The starting design is a nanobody modelled against citrate lyase subunit gamma, with its CDR2, CDR3 and neighbouring framework lying across a short target loop and the helices beside it.

Target: MIEAGTHEKGDVFVSIEEGKREVIVKSKLERLYGDAIRETVEEVTRGIEAKIVVEDLGALDWVLRARLEAAIRKYGGEKI

Starting nanobody: EVQLVESGGGLVQAGGSLRLSCVASGITIDGYPLAWYRQPPGNERDWVATIIGKKIRYADSVKGRFTVSRDNAKNTLYLQMNSLEPEDTATYYCWDLLNRIWGQGTLVTVSS

Structure prediction before any mutation:
Amino acid sequence: MIEAGTHEKGDVFVSIEEGKREVIVKSKLERLYGDAIRETVEEVTRGIEAKIVVEDLGALDWVLRARLEAAIRKYGGEKI
Amino acid sequence: EVQLVESGGGLVQAGGSLRLSCVASGITIDGYPLAWYRQPPGNERDWVATIIGKKIRYADSVKGRFTVSRDNAKNTLYLQMNSLEPEDTATYYCWDLLNRIWGQGTLVTVSS
Repeated sequence: MIEAGTHEKGDVFVSIEEGKREVIVKSKLERLYGDAIRETVEEVTRGIEAKIVVEDLGALDWVLRARLEAAIRKYGGEKI
Repeated sequence: EVQLVESGGGLVQAGGSLRLSCVASGITIDGYPLAWYRQPPGNERDWVATIIGKKIRYADSVKGRFTVSRDNAKNTLYLQMNSLEPEDTATYYCWDLLNRIWGQGTLVTVSS
């Protein structure tokens, strides 16, 4: 299991685990931004066949993208 | 700037084989997250295969017939396509998962 980010305010926690593709998004701001966050996650993780969990605590879009990229690189075996 | 250049497409008879190449510049391919997609005429792009580090995944429709590999010295990703079927006819694209960049594509036509 690979992890990136934190559970702090304004951050997002991302995990990637071997398995069939499944994208789970849990957001503090679900009602307002849930669809947009899901769209970004689907876009950035395109082609990754794994279980991806995103726990958002109010992260800005650039933070979300940065955490997703870090998780993808770690999933590929990069030591960060 | 990152560029991906696909080549190796062409006309082949059903049952035949082709090897596609994706030459990368602006990135070092070793371990790098890359994928193959294909777009049949008049259709959307379909996922074919993904390689991230040493992990390789294939779409069910190509599993056992297609093989992905890297040549780090040539900074090139390959797609070996065997037992080709007319349904494999498509433009094949290389995809950079991190920079979200497509190559220009290479056309594969499989005749019956």

Every structure and outcome here is a computed prediction, and none comes from an experiment. Residues are numbered sequentially along each chain, not by an antibody scheme.

The target loop, R46 to I48, is central. Binder Y37 and T50 hydrogen-bond to the backbone of its G47, binder W95 leans on its R46, and binder I52 and L97 meet its I48. Nearby, binder P33 and L98 cover target I72. Binder K55 and R57 form salt bridges with target E18, and binder R100 forms one with target E43 while sitting near the like-charged target R65. This design is the first reference. Each candidate is made from the current reference and replaces it only by ranking higher.

G53Y+R100K ranks lower than the reference. Binder G53 only grazes target G76, while R100 pairs with target E43, and the candidate cannot be placed reliably. Tyrosine may crowd the interface or lysine may pair less well, but the effects cannot be separated.

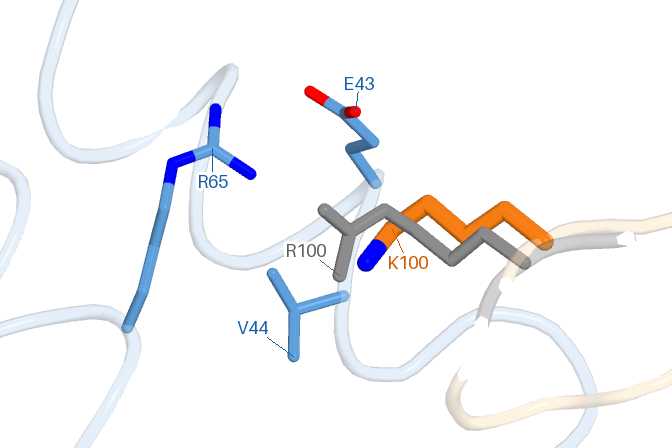
R100K is shown near target E43, V44 and R65, with the old side chain gray, the new one orange and target residues blue. Throughout, dashed lines are the polar contacts of just the one model drawn; some don't hold up in repeat predictions, and the text doesn't count them.

G53S+L97E is predicted to bind far worse. Binder L97 rests against target I48 in the reference, and the candidate has no dependable pose. A carboxylate on that nonpolar surface is a plausible cost, though the serine may contribute.

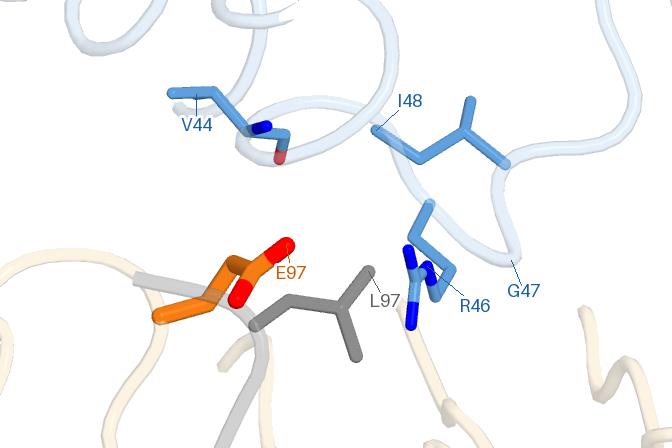
L97E appears with target V44, R46, G47 and I48.

R100D on its own ranks lower. No clear binding mode emerges, but the mutation replaces the salt-bridge partner of target E43 with a short acid. That loss probably outweighs any relief of repulsion from target R65.

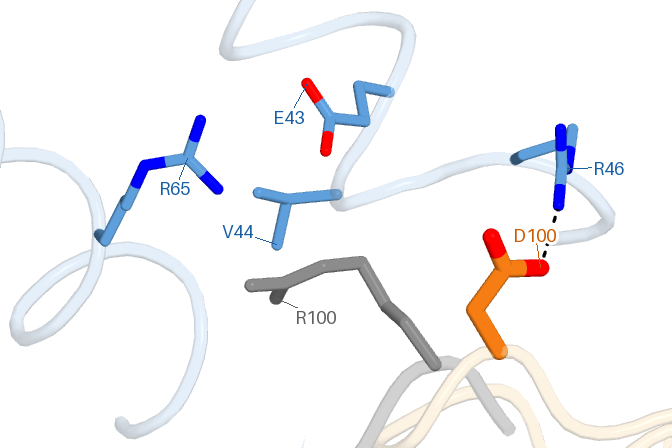
R100D is drawn beside target E43, V44, R46 and R65.

With P33T+G53Y, predicted binding is worse. The binder gives up the proline touching target I72 and the glycine near target G76, and its placement becomes uncertain. Both residues have unusual backbone preferences, so either mutation could reshape a loop.

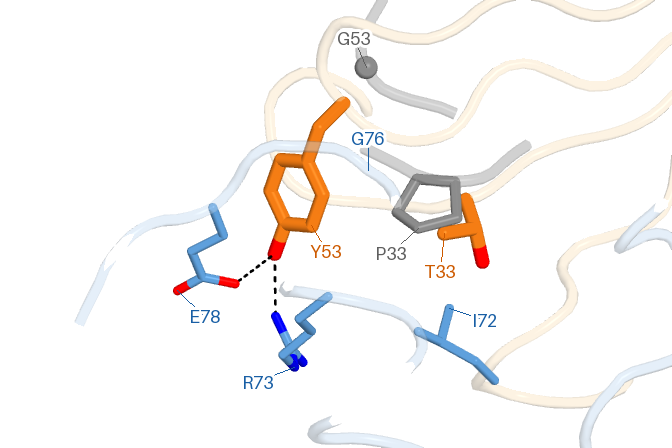
G53Y and P33T are shown with target I72, R73, G76 and E78.

I52L+K55R ranks below the reference. Binder I52 nestles among target I48, Y75 and G76, while K55 engages target E18 and the Y75 backbone. Both mutations are conservative, yet the candidate finds no settled position, which suggests that shape matters at one or both sites.

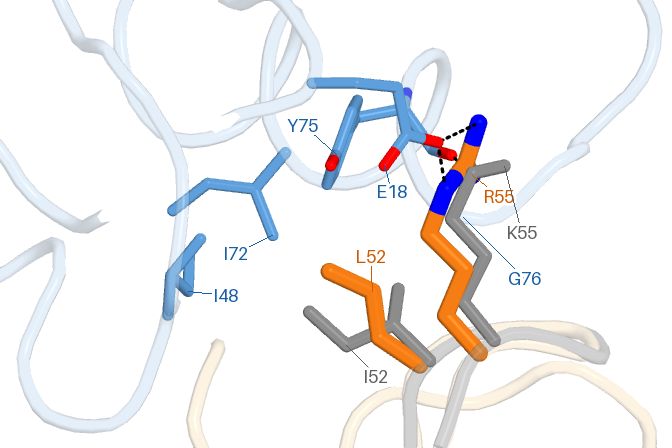
I52L and K55R appear with target E18, I48, I72, Y75 and G76.

L98K is predicted to bind worse. The leucine lies against target I72 and R73, and the lysine's contacts cannot be read with confidence. It presumably offers poorer nonpolar cover while bringing a positive charge close to that arginine.

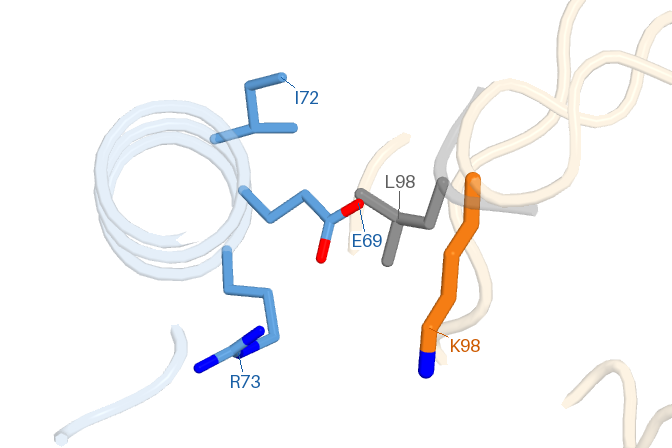
L98K is drawn beside target E69, I72 and R73.

The candidate I52Q+R57Y ranks lower. It puts a polar amide where isoleucine meets target I48 and Y75, and removes an arginine paired with target E18. Without a trustworthy pose, the cost cannot be assigned to either mutation.

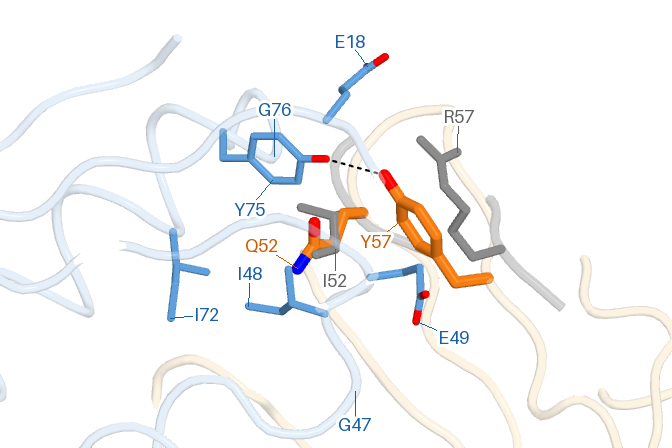
I52Q and R57Y are shown with target residues including E18, I48, E49 and Y75.

I52V+W95N also gives worse predicted binding. Both side chains shrink, one facing target I48 and Y75 and the other target R46. Lost packing surface is a reasonable guess, although the modelled complex is too uncertain to show it.

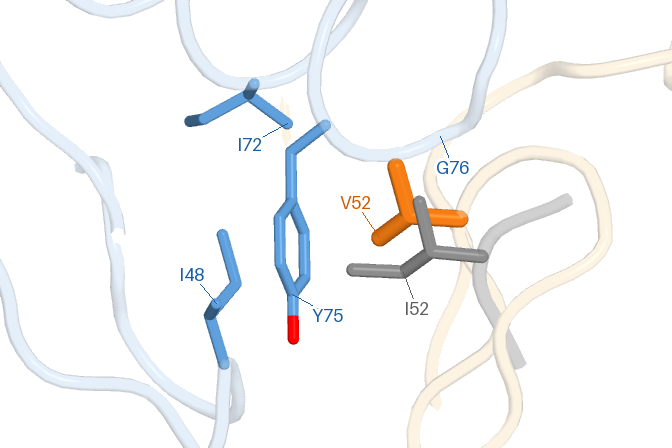
I52V appears among target I48, I72, Y75 and G76.

W95D alone ranks lower. Aspartate could in principle pair with target R46, where the tryptophan rests, but no convincing arrangement appears. The broad ring seems more useful here than a complementary charge.

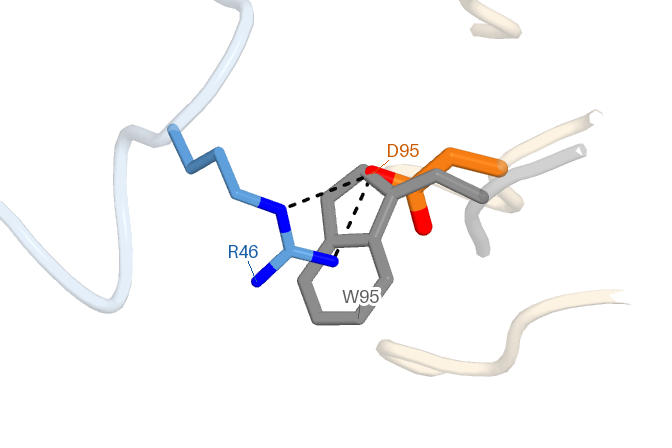
W95D is drawn next to target R46.

T50H ranks far higher and becomes the reference. Threonine hydrogen-bonds to the backbone of target G47, whereas histidine reaches the backbone of target E49 and lies against I48 and E49. Binder W47 now hydrogen-bonds to target G47, and both it and binder Y37 close against that glycine, while I52 loses touch with target G76. The larger polar ring probably helps by engaging more of the loop while the framework satisfies the vacated backbone site.

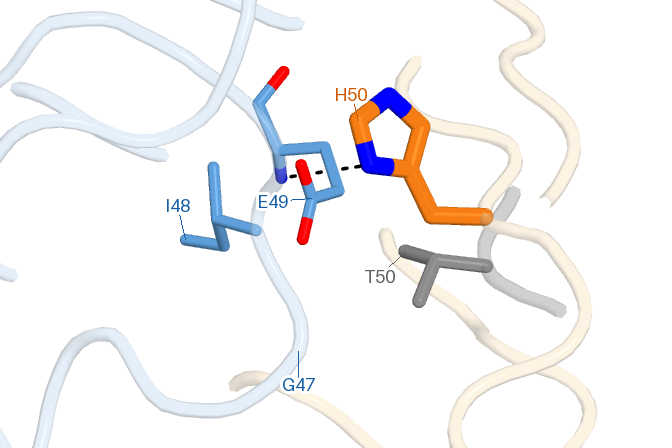
T50H is shown with target G47, I48 and E49.

On this background, L97Y is predicted to bind far worse. Leucine fits against target G47 and I48, and with tyrosine the binder no longer docks convincingly. The space beside the loop may be too tight for a long, rigid ring.

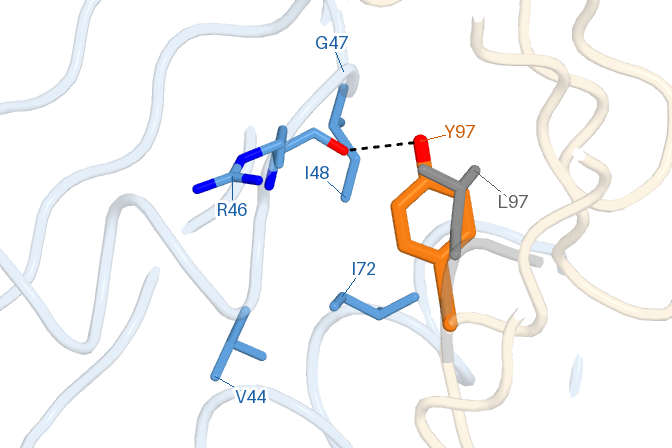
L97Y appears with target V44, R46, G47, I48 and I72.

L97V+L98W is predicted to bind better, and both mutations are carried forward. Valine keeps the contact with target I48, and tryptophan extends the coverage of target I72 and R73 to E69. Elsewhere, binder A35 meets target G47, and K54 gains a backbone-to-backbone hydrogen bond with target G76. Binder K55 trades its packing against target E18 and its bond to the Y75 backbone for an E18 salt bridge, and P33 leaves target I72. A small residue by the loop and a broad one on the helix seem to suit the surface, though neither is tested alone.

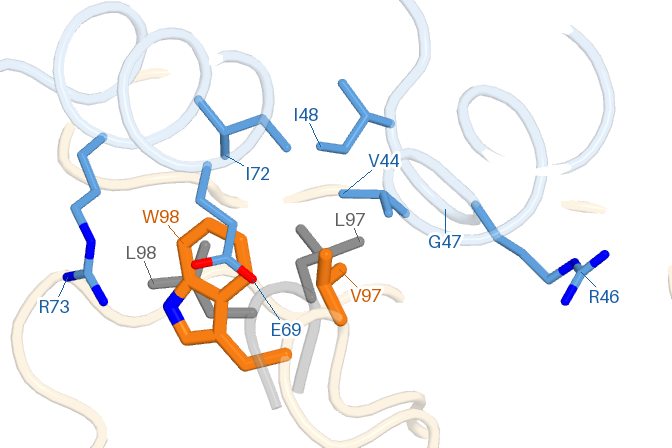
L98W and L97V are drawn with target residues including I48, E69, I72 and R73.

The reversion H50T ranks lower, so histidine stays. Threonine returns to the backbone of target G47, and binder W47 and A35 lose their hold on that residue. Binder I52 gains contacts with target I72 and G76, and R57 a salt bridge with target E18, but these apparently do not compensate. This supports the value of histidine in a second background.

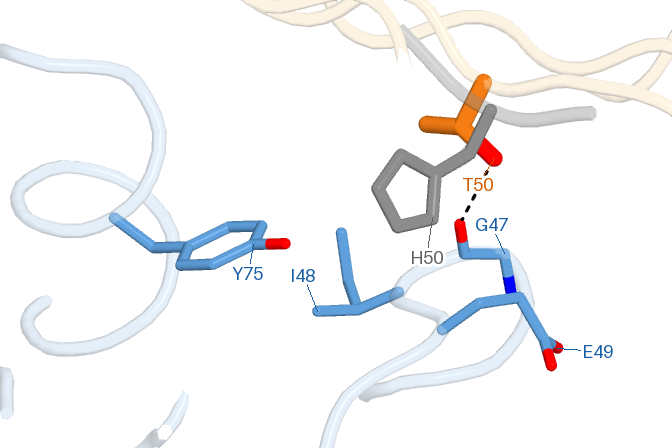
H50T is shown beside target G47, I48, E49 and Y75.

P33Y+R57A ranks higher and gives the new reference. Where proline has no persistent contact, tyrosine hydrogen-bonds to the backbone of target V44 and presses against V44 and I72. Alanine gives up the arginine's contacts with target G19 and E49 and merely brushes G47. The pose shifts: binder H50 now bonds to the backbone of target R46, binder W47 rests on that arginine, and binder A35 and Y37 release target G47. The tyrosine's new contacts are an attractive explanation, but removing the arginine may also help.

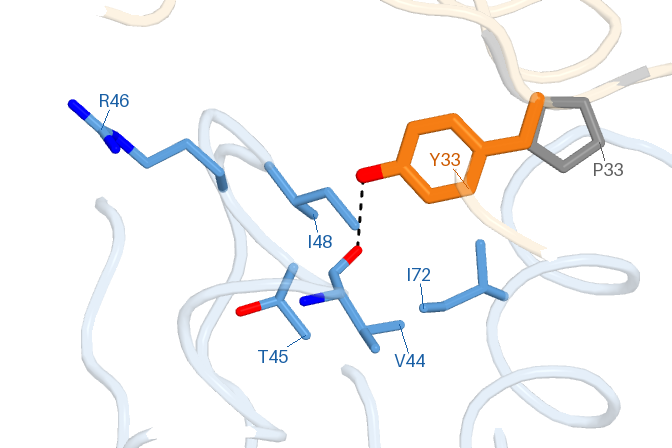
P33Y appears with target V44, T45, R46, I48 and I72, with the old binder laid onto the new pose.

G53H+R100K ranks far lower. In the reference, binder G53 skims target G76, and R100 bridges to target E43 while lying along target R65. The candidate has no reliable placement. As with G53Y+R100K, either added bulk at the glycine or loss of the guanidinium could be responsible.

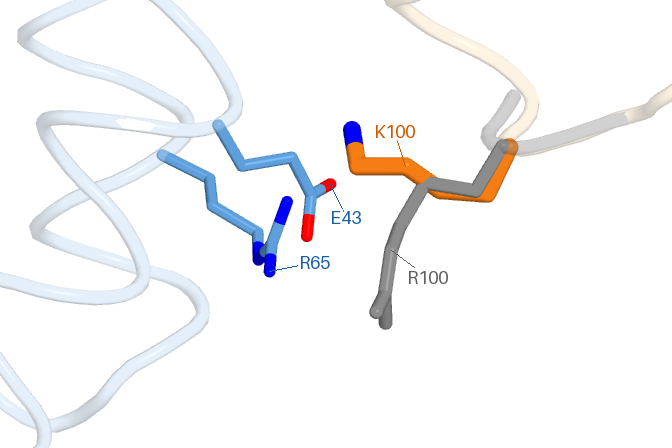
R100K is drawn with target E43 and R65, with the variant laid onto the earlier design's pose.

For K55Y, predicted binding is far worse. Lysine offers its charge to target E18 and its aliphatic stem to target Y75. The candidate's pose is unresolved, but tyrosine cannot form that salt bridge, which likely accounts for some of the drop.

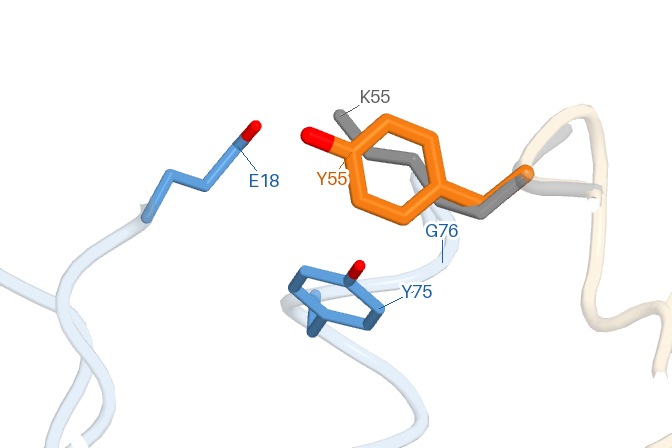
K55Y is shown near target E18, Y75 and G76, with the variant superimposed on the earlier design's pose.

W95M ranks lower. Tryptophan by now rests against target E43, and methionine makes no lasting contact with the target. Binder V97 and W98 also lose target V44, and R100 loses its salt bridge to target E43, so the ring seems to brace its CDR3 neighbours.

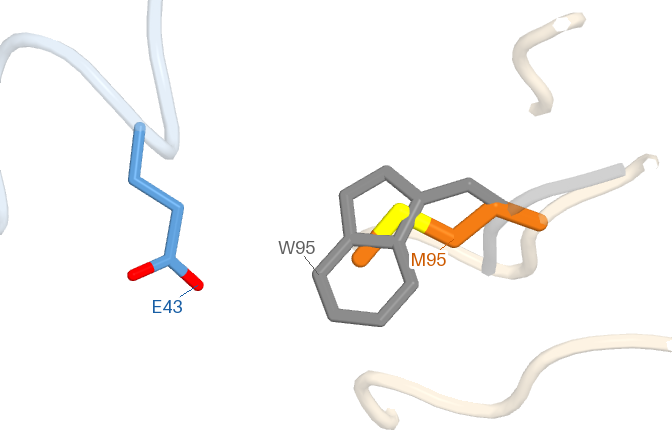
W95M appears beside target E43.

I52Y is predicted to bind far worse. Isoleucine sits among target I48, I72 and Y75, and the tyrosine candidate yields no credible complex. The ring probably overfills this hydrophobic niche.

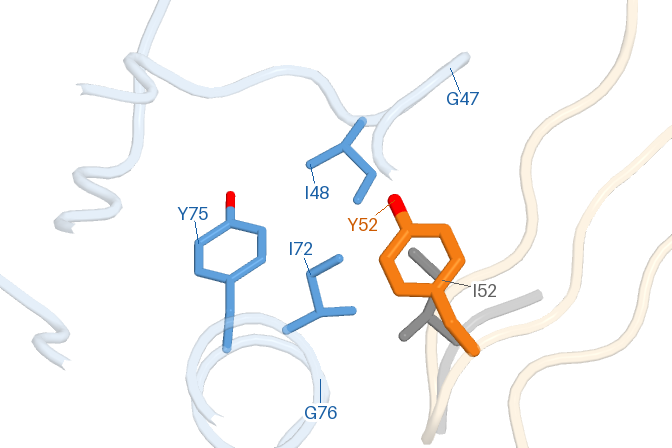
I52Y is drawn among target G47, I48, I72, Y75 and G76.

I52L+V97E ranks far below the reference. Binder I52 occupies that same niche and V97 touches target V44, but the candidate docks differently. Its L52 meets target A66, while its E97 contacts target A4, hydrogen-bonds to the G5 backbone and pairs with target K74. A charge at position 97 may disfavor the original site, and new contacts elsewhere need not mean a better design.

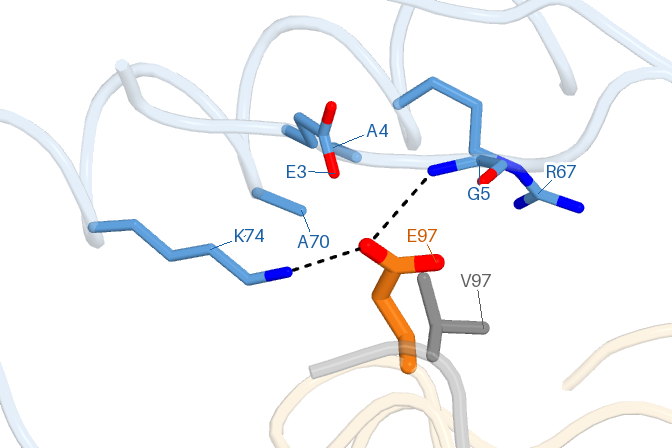
V97E is shown with target residues including A4, G5 and K74, with the old binder laid onto the new pose.

The best design overall carries P33Y+T50H+R57A+L97V+L98W. It ranks far higher than the start, and its interface is predicted with confidence.

Final nanobody: EVQLVESGGGLVQAGGSLRLSCVASGITIDGYYLAWYRQPPGNERDWVAHIIGKKIAYADSVKGRFTVSRDNAKNTLYLQMNSLEPEDTATYYCWDVWNRIWGQGTLVTVSS

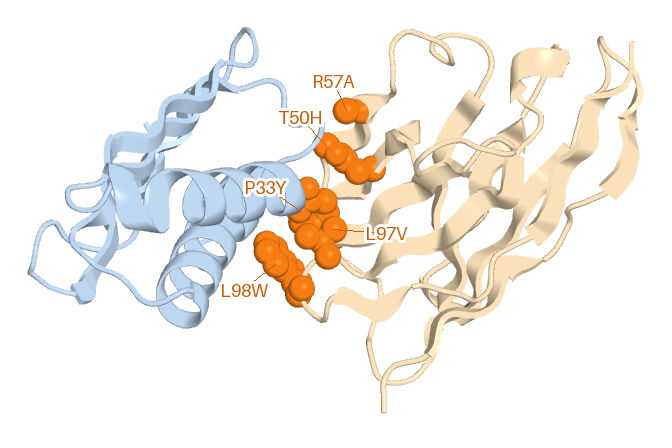
The whole final complex is shown with the target pale blue, the binder pale orange and the side chains that differ from the start as orange spheres.

The predictions favor a binder that hydrogen-bonds to the target's exposed backbone around V44 and R46 while covering the nonpolar surface of target V44, I48, I72 and Y75. Polar rings at binder positions 50 and 33 do both jobs, with the clearest evidence for H50, since Y33 arrives together with A57. The binder's hydrophobic contacts are best served by isoleucine at 52, a compact aliphatic residue at 97 paired with tryptophan at 98, and tryptophan at 95. Around them, the models favor binder K55 opposite target E18 and R100 opposite target E43, with framework W47 against the target loop and the K54 backbone bonded to target G76.

They disfavor tyrosine at binder positions 52, 55 and 97, lysine at 98, aspartate at 100 and smaller replacements for W95. Glutamate at 97, lysine at 100, other substitutions at 52 and every replacement tried for G53 appear only in lower-ranking pairs, so these are suspect without being individually shown to hurt.